Nanobody variants against a GNAT family acetyltransferase

The target is a GNAT family acetyltransferase from Gammaproteobacteria.

Target sequence: MVEDIVLPKAYSLRYAYKNDDAFVFALFCSARTELSLLPLSPQQRELLVQQQYRLQQAGYAAQHPQAVTLIIEYQSIPIGKITLNPSANGVHIVDFVIAPQFRGYGYGSVILGSVKAYAQAKEASVSLSVDRQNMRAKQLYLRLGFLPFEISPTQEWLSWPSP

Starting nanobody, numbered sequentially along the chain: QVQLQESGGGLVQPGGSLRLSCAASGFTFSITIMGWVRQAPGEGREWVSAISVDLNETYYADSVKGRFTIARDNVKNTLYLLMDSLKSDDTAVYYCARLVRSPNHRGTLTTYWGQGTQVTVSS

A model of the two together, with the target as the first chain:
């Protein structure tokens, strides 16, 4: 799968390795801006973030045992991660995070475009879910042709169906 | 039986306008995500536009934004594509598409197409 995703020059996807654990955790923390609004000590906030991270990882392992975490690199610099769960009928994006200092430059759109091209070559779709409160991410996915098809109180599920 | 019947294609000069129609039957149109796919000669299919049900939001490919408008009429079970400022690059067969949720909710929407209508933009 990873070898079959064709990327523009300067971009690469590589399997996450043990030495990436600190980077991956830092990406998780960067996506938890609402925690800064809670009246917690630094120690309490640290414990809460670590607990949330463990729950996410356990949830991914339970729900997506075939998923692989890939480090996104631009010019050999790690800029984010994408966790993909492949299937015969599609590719599910389990998690997708660009580091804060690299947001707003279009890197995410390039990676998503490459994943869509991979899925289209297999006549398959790309799917994901987004937190209902995350309007910025939802609007990006809508602009890229992802369509909402299911909603719950906390999540929206979107799909880019192969044309 | 599910049917999607496209019409309104034809030959038009650059800068011209066309309205495509898709008459839909055999399913509950008002709660179905609908769209337009096109395929130019020798090329793969591409999404042109789609219209959501729950959010009533519309999506356009970058190449058609500002020139094309998707619309639906849930009384007549008809999907429209209003095409203005047509260019030679818009020459393609245009397919009405309906999107069906797969049995696995984590999987996908599956695309089903009609027979298509030819749009030709030539000077």
């Amino acid at each position: 799968m990873v070898e079959d995703i064709v990327l523009p020059k300067a971009y690469s996807l590589r399997y996450a390795y043990k030495n990436d654990d600190a980077f991956v955790f830092a990406l998780f923390c960067s996506a938890r801006t609402e925690l800064s609004l809670l009246p917690l000590s630094p120690q309490q906030r640290e414990l809460l973030v670590q607990q949330q991270y463990r729950l996410q990882q356990a949830g991914y392992a339970a729900q997506h045992p075939q998923a692989v975490t890939l480090i996104i690199e631009y010019q050999s610099i790690p800029i984010g991660k994408i966790t993909l769960n492949p299937s015969a009928n599609g590719v599910h994006i389990v998690d997708f995070v660009i580091a804060p200092q690299f947001r707003g430059y279009g890197y995410g759109s390039v990676i998503l475009g490459s994943v869509k091209a991979y899925a289209q070559a297999k006549e398959a779709s790309v799917s994901l879910s987004v937190d209902r409160q995350n309007m910025r991410a939802k609007q990006l996915y809508l602009r890229l042709g992802f369509l909402p098809f299911e909603i719950s109180p906390t999540q929206e599920w979107l799909s880019w169906p192969s044309p | 039986q599910v049917q999607l019947q496209e019409s309104g294609g034809g030959l038009v000069q650059p800068g011209g306008s066309l309205r495509l129609s898709c008459a839909a039957s055999g399913f509950t149109f008002s709660i179905t995500i609908m769209g337009w796919v096109r395929q130019a000669p020798g090329e793969g299919r591409e999404w042109v536009s789609a219209i959501s049900v729950d959010l009533n939001e519309t999506y356009y490919a970058d190449s058609v934004k500002g020139r094309f408008t998707i619309a639906r009429d849930n009384v007549k079970n008809t999907l429209y594509l209003l095409m203005d400022s047509l260019k030679s690059d818009d020459t393609a067969v245009y397919y009405c598409a309906r999107l069906v949720r797969s049995p696995n909710h984590r999987g996908t929407l599956t695309t089903y197409w009609g027979q298509g209508t030819q749009v030709t933009v030539s000077s």

The structures and binding effects described here may be plausible, but all are computed and none is measured.

The first design carries L99Y/R101L in the binder's CDR3. In the starting nanobody, the initial reference, Leu99 rests on target Pro161, while Arg101 lies against target Phe149, hydrogen bonds to its backbone and forms a salt bridge with Glu150. What the pair does to predicted binding is reduce it sharply, so the reference stays. The variant has no reliable bound pose. Losing the salt bridge or crowding Pro161 could be responsible, but this design cannot separate the two mutations.

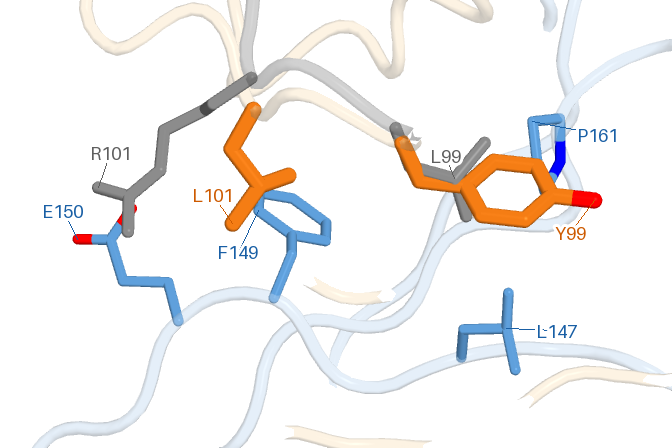
L99Y/R101L laid onto the reference pose, with old side chains in gray, new ones in orange and target Leu147, Phe149, Glu150 and Pro161 in blue. Here and below, any dashes link polar atoms that lie close in one sampled model; the description keeps to bonds found in a majority of the models.

E57Y/S102P changes binder Glu57, which touches target Leu142 from CDR2, and Ser102, a CDR3 residue with no lasting target contact. With both mutations, the binder is predicted to bind much more tightly, and this design becomes the reference. Tyr57 hydrogen bonds to the backbone of target Leu142 and lies against Leu142, Leu147 and Pro148, while Pro102 makes no consistent contact. Binder Leu55 also reaches target Ile151, and Thr108 and the Leu109 backbone gain hydrogen bonds to target Ser159 and Ser125, respectively. A ring probably suits this nonpolar patch better than a carboxylate, though proline may also help by stiffening CDR3.

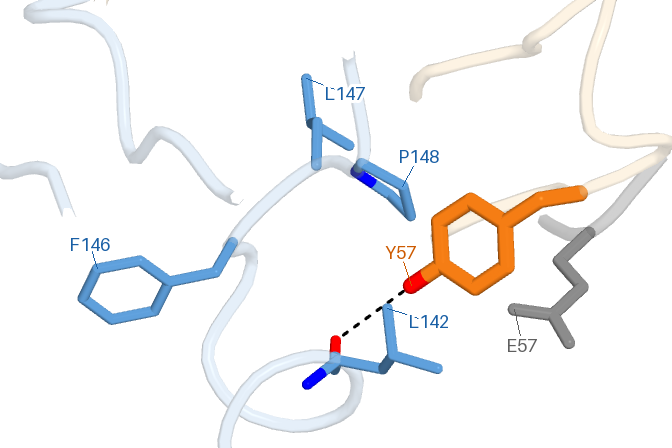
E57Y beside target Leu142, Phe146, Leu147 and Pro148.

Y57R replaces the binder tyrosine on that patch with arginine. The computed outcome is a strongly destabilized complex, and Tyr57 is kept. Arg57 forms a salt bridge with target Glu156 but sits near the like charge of Lys138. The ring's contacts disappear, and binder Leu55 comes away from target Pro148 and Ile151. The new ion pair seems too little to pay for the repulsion and lost packing.

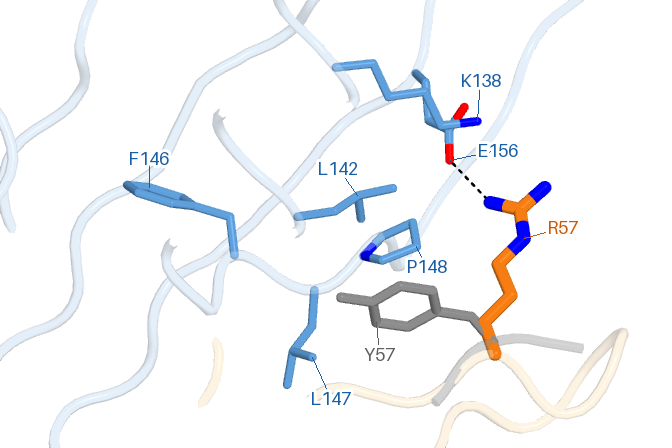
Y57R among target Lys138, Leu142, Leu147, Pro148 and Glu156.

L99V shortens the CDR3 side chain that rests on target Pro161. What this variant does to modelled binding is improve it, making it the new reference. Val99 still touches Pro161, while binder Thr108 and Leu109 lose hydrogen bonds to the target, so the contacts do not explain the gain. A compact, beta-branched residue may simply fit the base of the loop better.

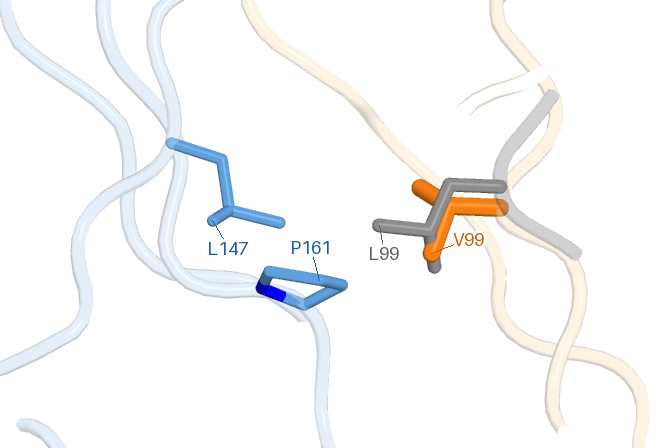
L99V with target Leu147 and Pro161.

I33V trims a carbon from binder Ile33 in CDR1, which only grazes target Leu147 and Pro148. With I33V, the binder is expected to bind less tightly, and the mutation is dropped. Val33 brushes Leu147 alone, and binder Ala50 loses its contact with that residue, although Tyr59 gains one with target Arg143. The extra carbon may help keep the packing around Leu147 snug.

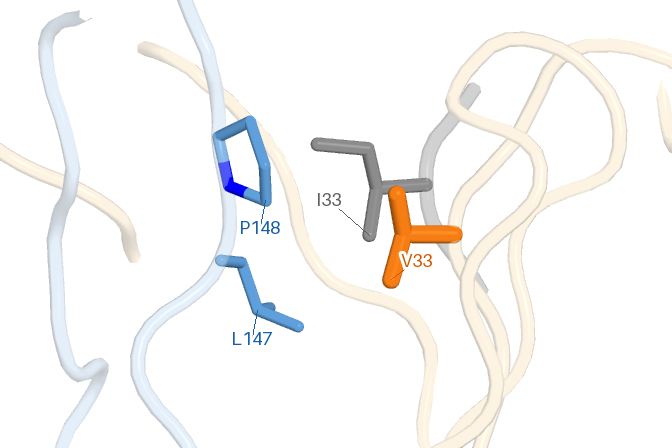
I33V next to target Leu147 and Pro148.

G107D adds an acidic side chain at binder Gly107, whose backbone hydrogen bonds to target Ser127 from CDR3. The predicted outcome is a more stable complex, and Asp107 joins the reference. The backbone bond persists, and no new contact accounts for the improvement. Replacing glycine may limit the loop's flexibility, or the negative charge may balance the binder's nearby arginines.

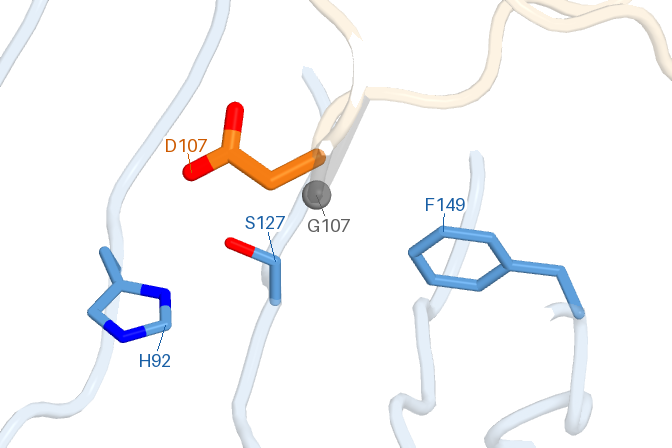
G107D with target His92, Ser127 and Phe149.

R101Q puts a neutral amide in place of binder Arg101, which lies on target Phe149 and pairs with Glu150. Its effect on predicted binding is a large reduction, and the reference is unchanged. No dependable pose emerges for the variant. Glutamine can donate hydrogen bonds but cannot form a salt bridge, which suggests that polarity alone is not enough here.

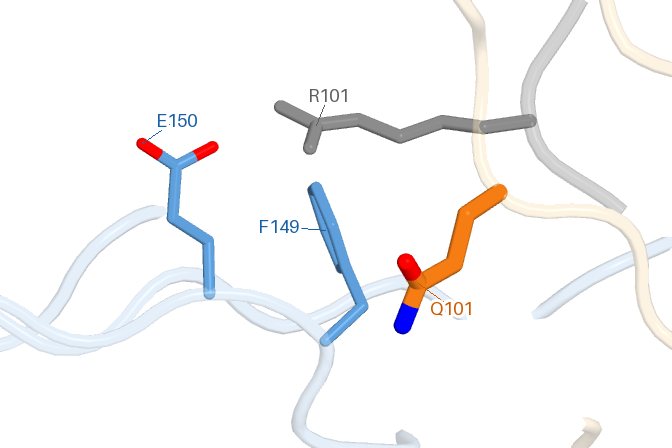
R101Q laid onto the reference pose beside target Phe149 and Glu150.

R101N tries a shorter amide at the same binder position, opposite target Phe149 and Glu150. With asparagine, the binder is predicted to hold the target far less tightly, so Arg101 stays. This variant cannot be placed with confidence either. Asparagine presumably lacks both the charge to pair with Glu150 and the length to cover Phe149.

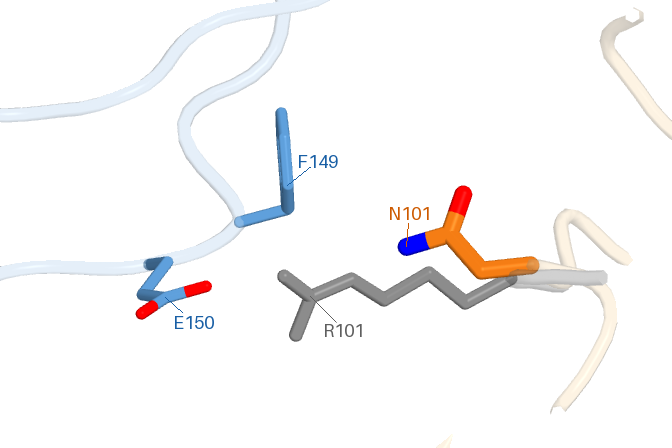
R101N laid onto the reference pose, with target Phe149 and Glu150.

R106E reverses the charge of binder Arg106, another CDR3 residue that forms a salt bridge with target Glu150. The computed outcome is severe destabilization, and the mutation is not kept. There is no trustworthy pose from which to read new contacts. The likely cause is that attraction to Glu150 turns into repulsion, in a loop that already carries Asp107.

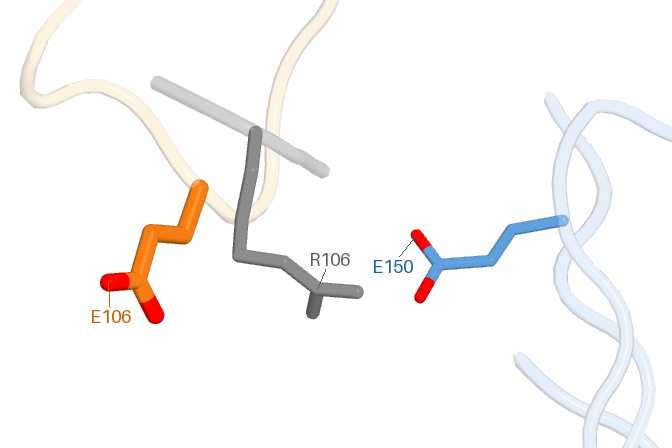
R106E and target Glu150.

Y57W enlarges the ring of binder Tyr57, which in the current reference touches target Leu142 and Pro148. What the variant does to predicted binding is essentially nothing, and tyrosine remains. Trp57 keeps the Pro148 contact and trades Leu142 for Leu147. Either aromatic side chain seems able to cover this patch, with no evident benefit from the larger one.

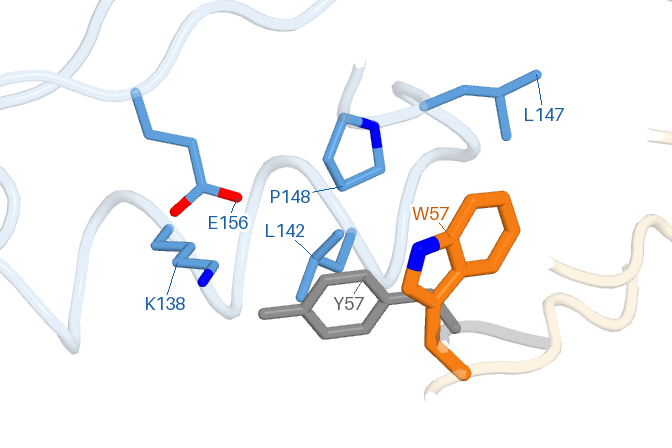
Y57W among target Lys138, Leu142, Leu147, Pro148 and Glu156.

T108S removes a methyl group from binder Thr108, which leans on target Asn89 from CDR3. With T108S, the modelled binder binds much less tightly, so threonine is retained. Ser108 has no persistent partner on the target, the nanobody shifts position, and binder Ala50 loses target Leu147. Threonine's branched shape may both supply the Asn89 contact and hold the loop in register.

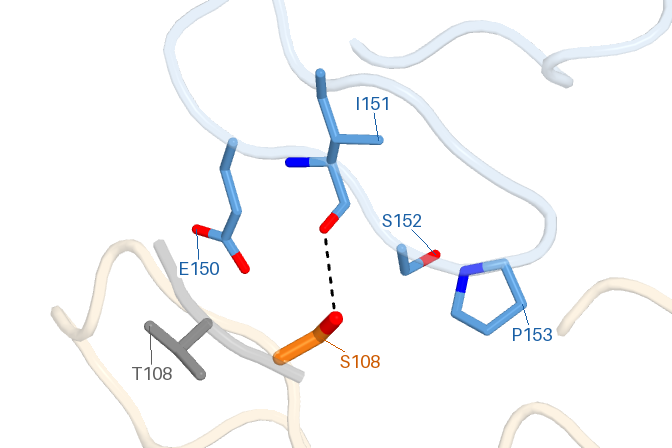
T108S with the reference binder laid onto the variant's pose, showing target Glu150, Ile151, Ser152 and Pro153.

T108P puts proline in place of the same binder threonine beside target Asn89. The predicted outcome is a far less stable complex, and the reference stands. The variant's position on the target is uncertain. Proline removes both the hydroxyl and the backbone NH and restricts the chain, so it may fail to support the loop shape that threonine allows.

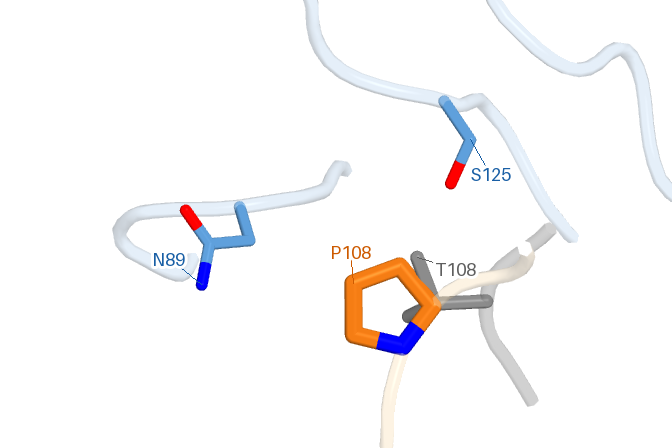
T108P with target Asn89 and Ser125.

R101F offers an aromatic ring where binder Arg101 meets target Phe149 and Glu150. Relative to the reference, its effect on computed binding is a steep reduction, and arginine is kept. No convincing bound arrangement is found. Phenylalanine could in principle stack on Phe149, but that apparently cannot substitute for a positive charge near Glu150.

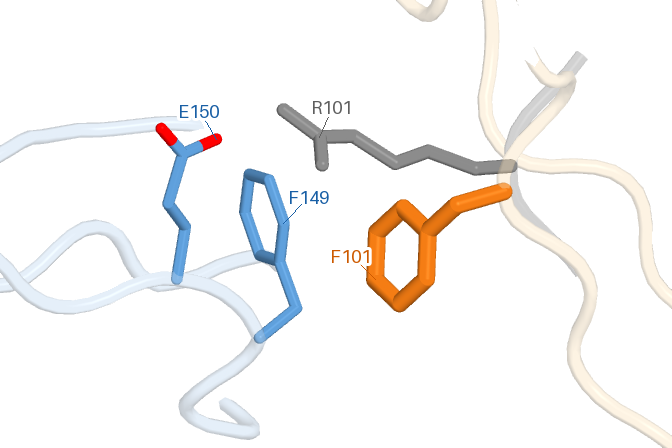
R101F laid onto the reference pose near target Phe149 and Glu150.

D107E lengthens binder Asp107, whose backbone bonds to target Ser127, while keeping its charge. With D107E, the binder is predicted to bind about as tightly, and Asp107 stays in the reference. Glu107 lacks the hydrogen bond and only skims target Ser127 and Phe149. That bond therefore seems dispensable, and what the two acids share, a negative charge and less flexibility than glycine, may matter more.

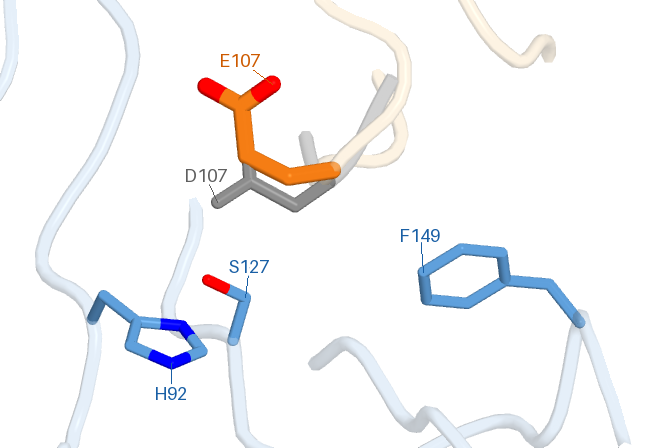
D107E beside target His92, Ser127 and Phe149.

I33F puts a bulky ring at binder Ile33, which now lightly touches target Leu147, Pro148 and Phe149. The expected outcome is a greatly destabilized complex, and isoleucine is retained. The variant has no reliable pose, so crowding is only a plausible explanation. Taken with I33V, the result suggests a space closely matched to isoleucine.

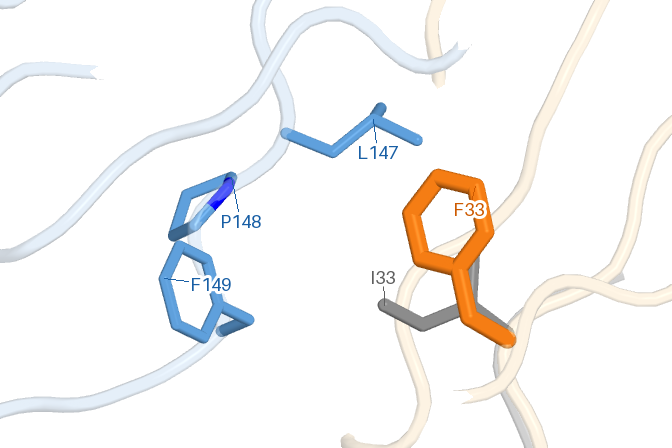
I33F laid onto the reference pose with target Leu147, Pro148 and Phe149.

The best design of the series carries E57Y/L99V/S102P/G107D. It is predicted to bind far better than the starting nanobody, and its interface is modelled with confidence.

Final sequence: QVQLQESGGGLVQPGGSLRLSCAASGFTFSITIMGWVRQAPGEGREWVSAISVDLNYTYYADSVKGRFTIARDNVKNTLYLLMDSLKSDDTAVYYCARVVRPPNHRDTLTTYWGQGTQVTVSS

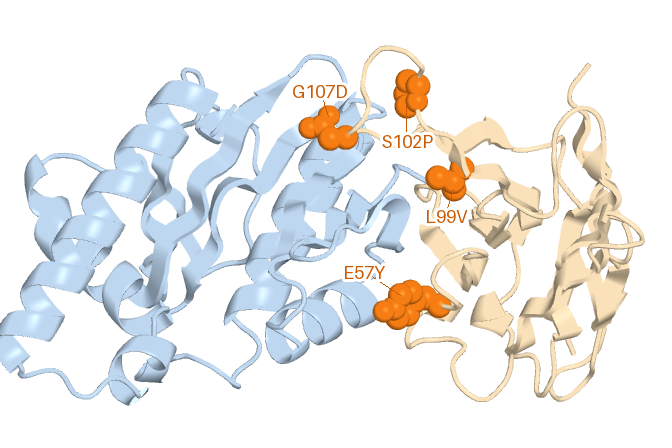
The whole final complex, with the target in pale blue, the binder in pale orange and the E57Y/L99V/S102P/G107D side chains as orange spheres.

Against this target, the predictions favor positive charge facing Glu150. Binder Arg101 and Arg106 both pair with it, and Arg101 also covers target Phe149. The nonpolar patch at target Leu142, Leu147 and Pro148 favors an aromatic residue at binder position 57, either tyrosine or tryptophan, with Ile33, Ala50 and Leu55 alongside. Elsewhere in CDR3, the preferred residues are a compact valine at 99 against target Pro161, threonine at 108 against target Asn89, and aspartate or glutamate at 107. Binder Pro102 is carried along, but its own contribution is unknown.

The target's C-terminal stretch, Ser159 to Pro163, is held by binder Leu109 and Thr111 and by framework residues Val37, Arg45, Trp47 and Trp113, through packing and hydrogen bonds to the target backbone. These positions are not varied, so their importance rests on modelled contacts alone. In the binder, the predictions argue against neutral residues at 101, an acid at 106, arginine at 57, serine or proline at 108, and either shrinking or enlarging Ile33, however light its contacts look.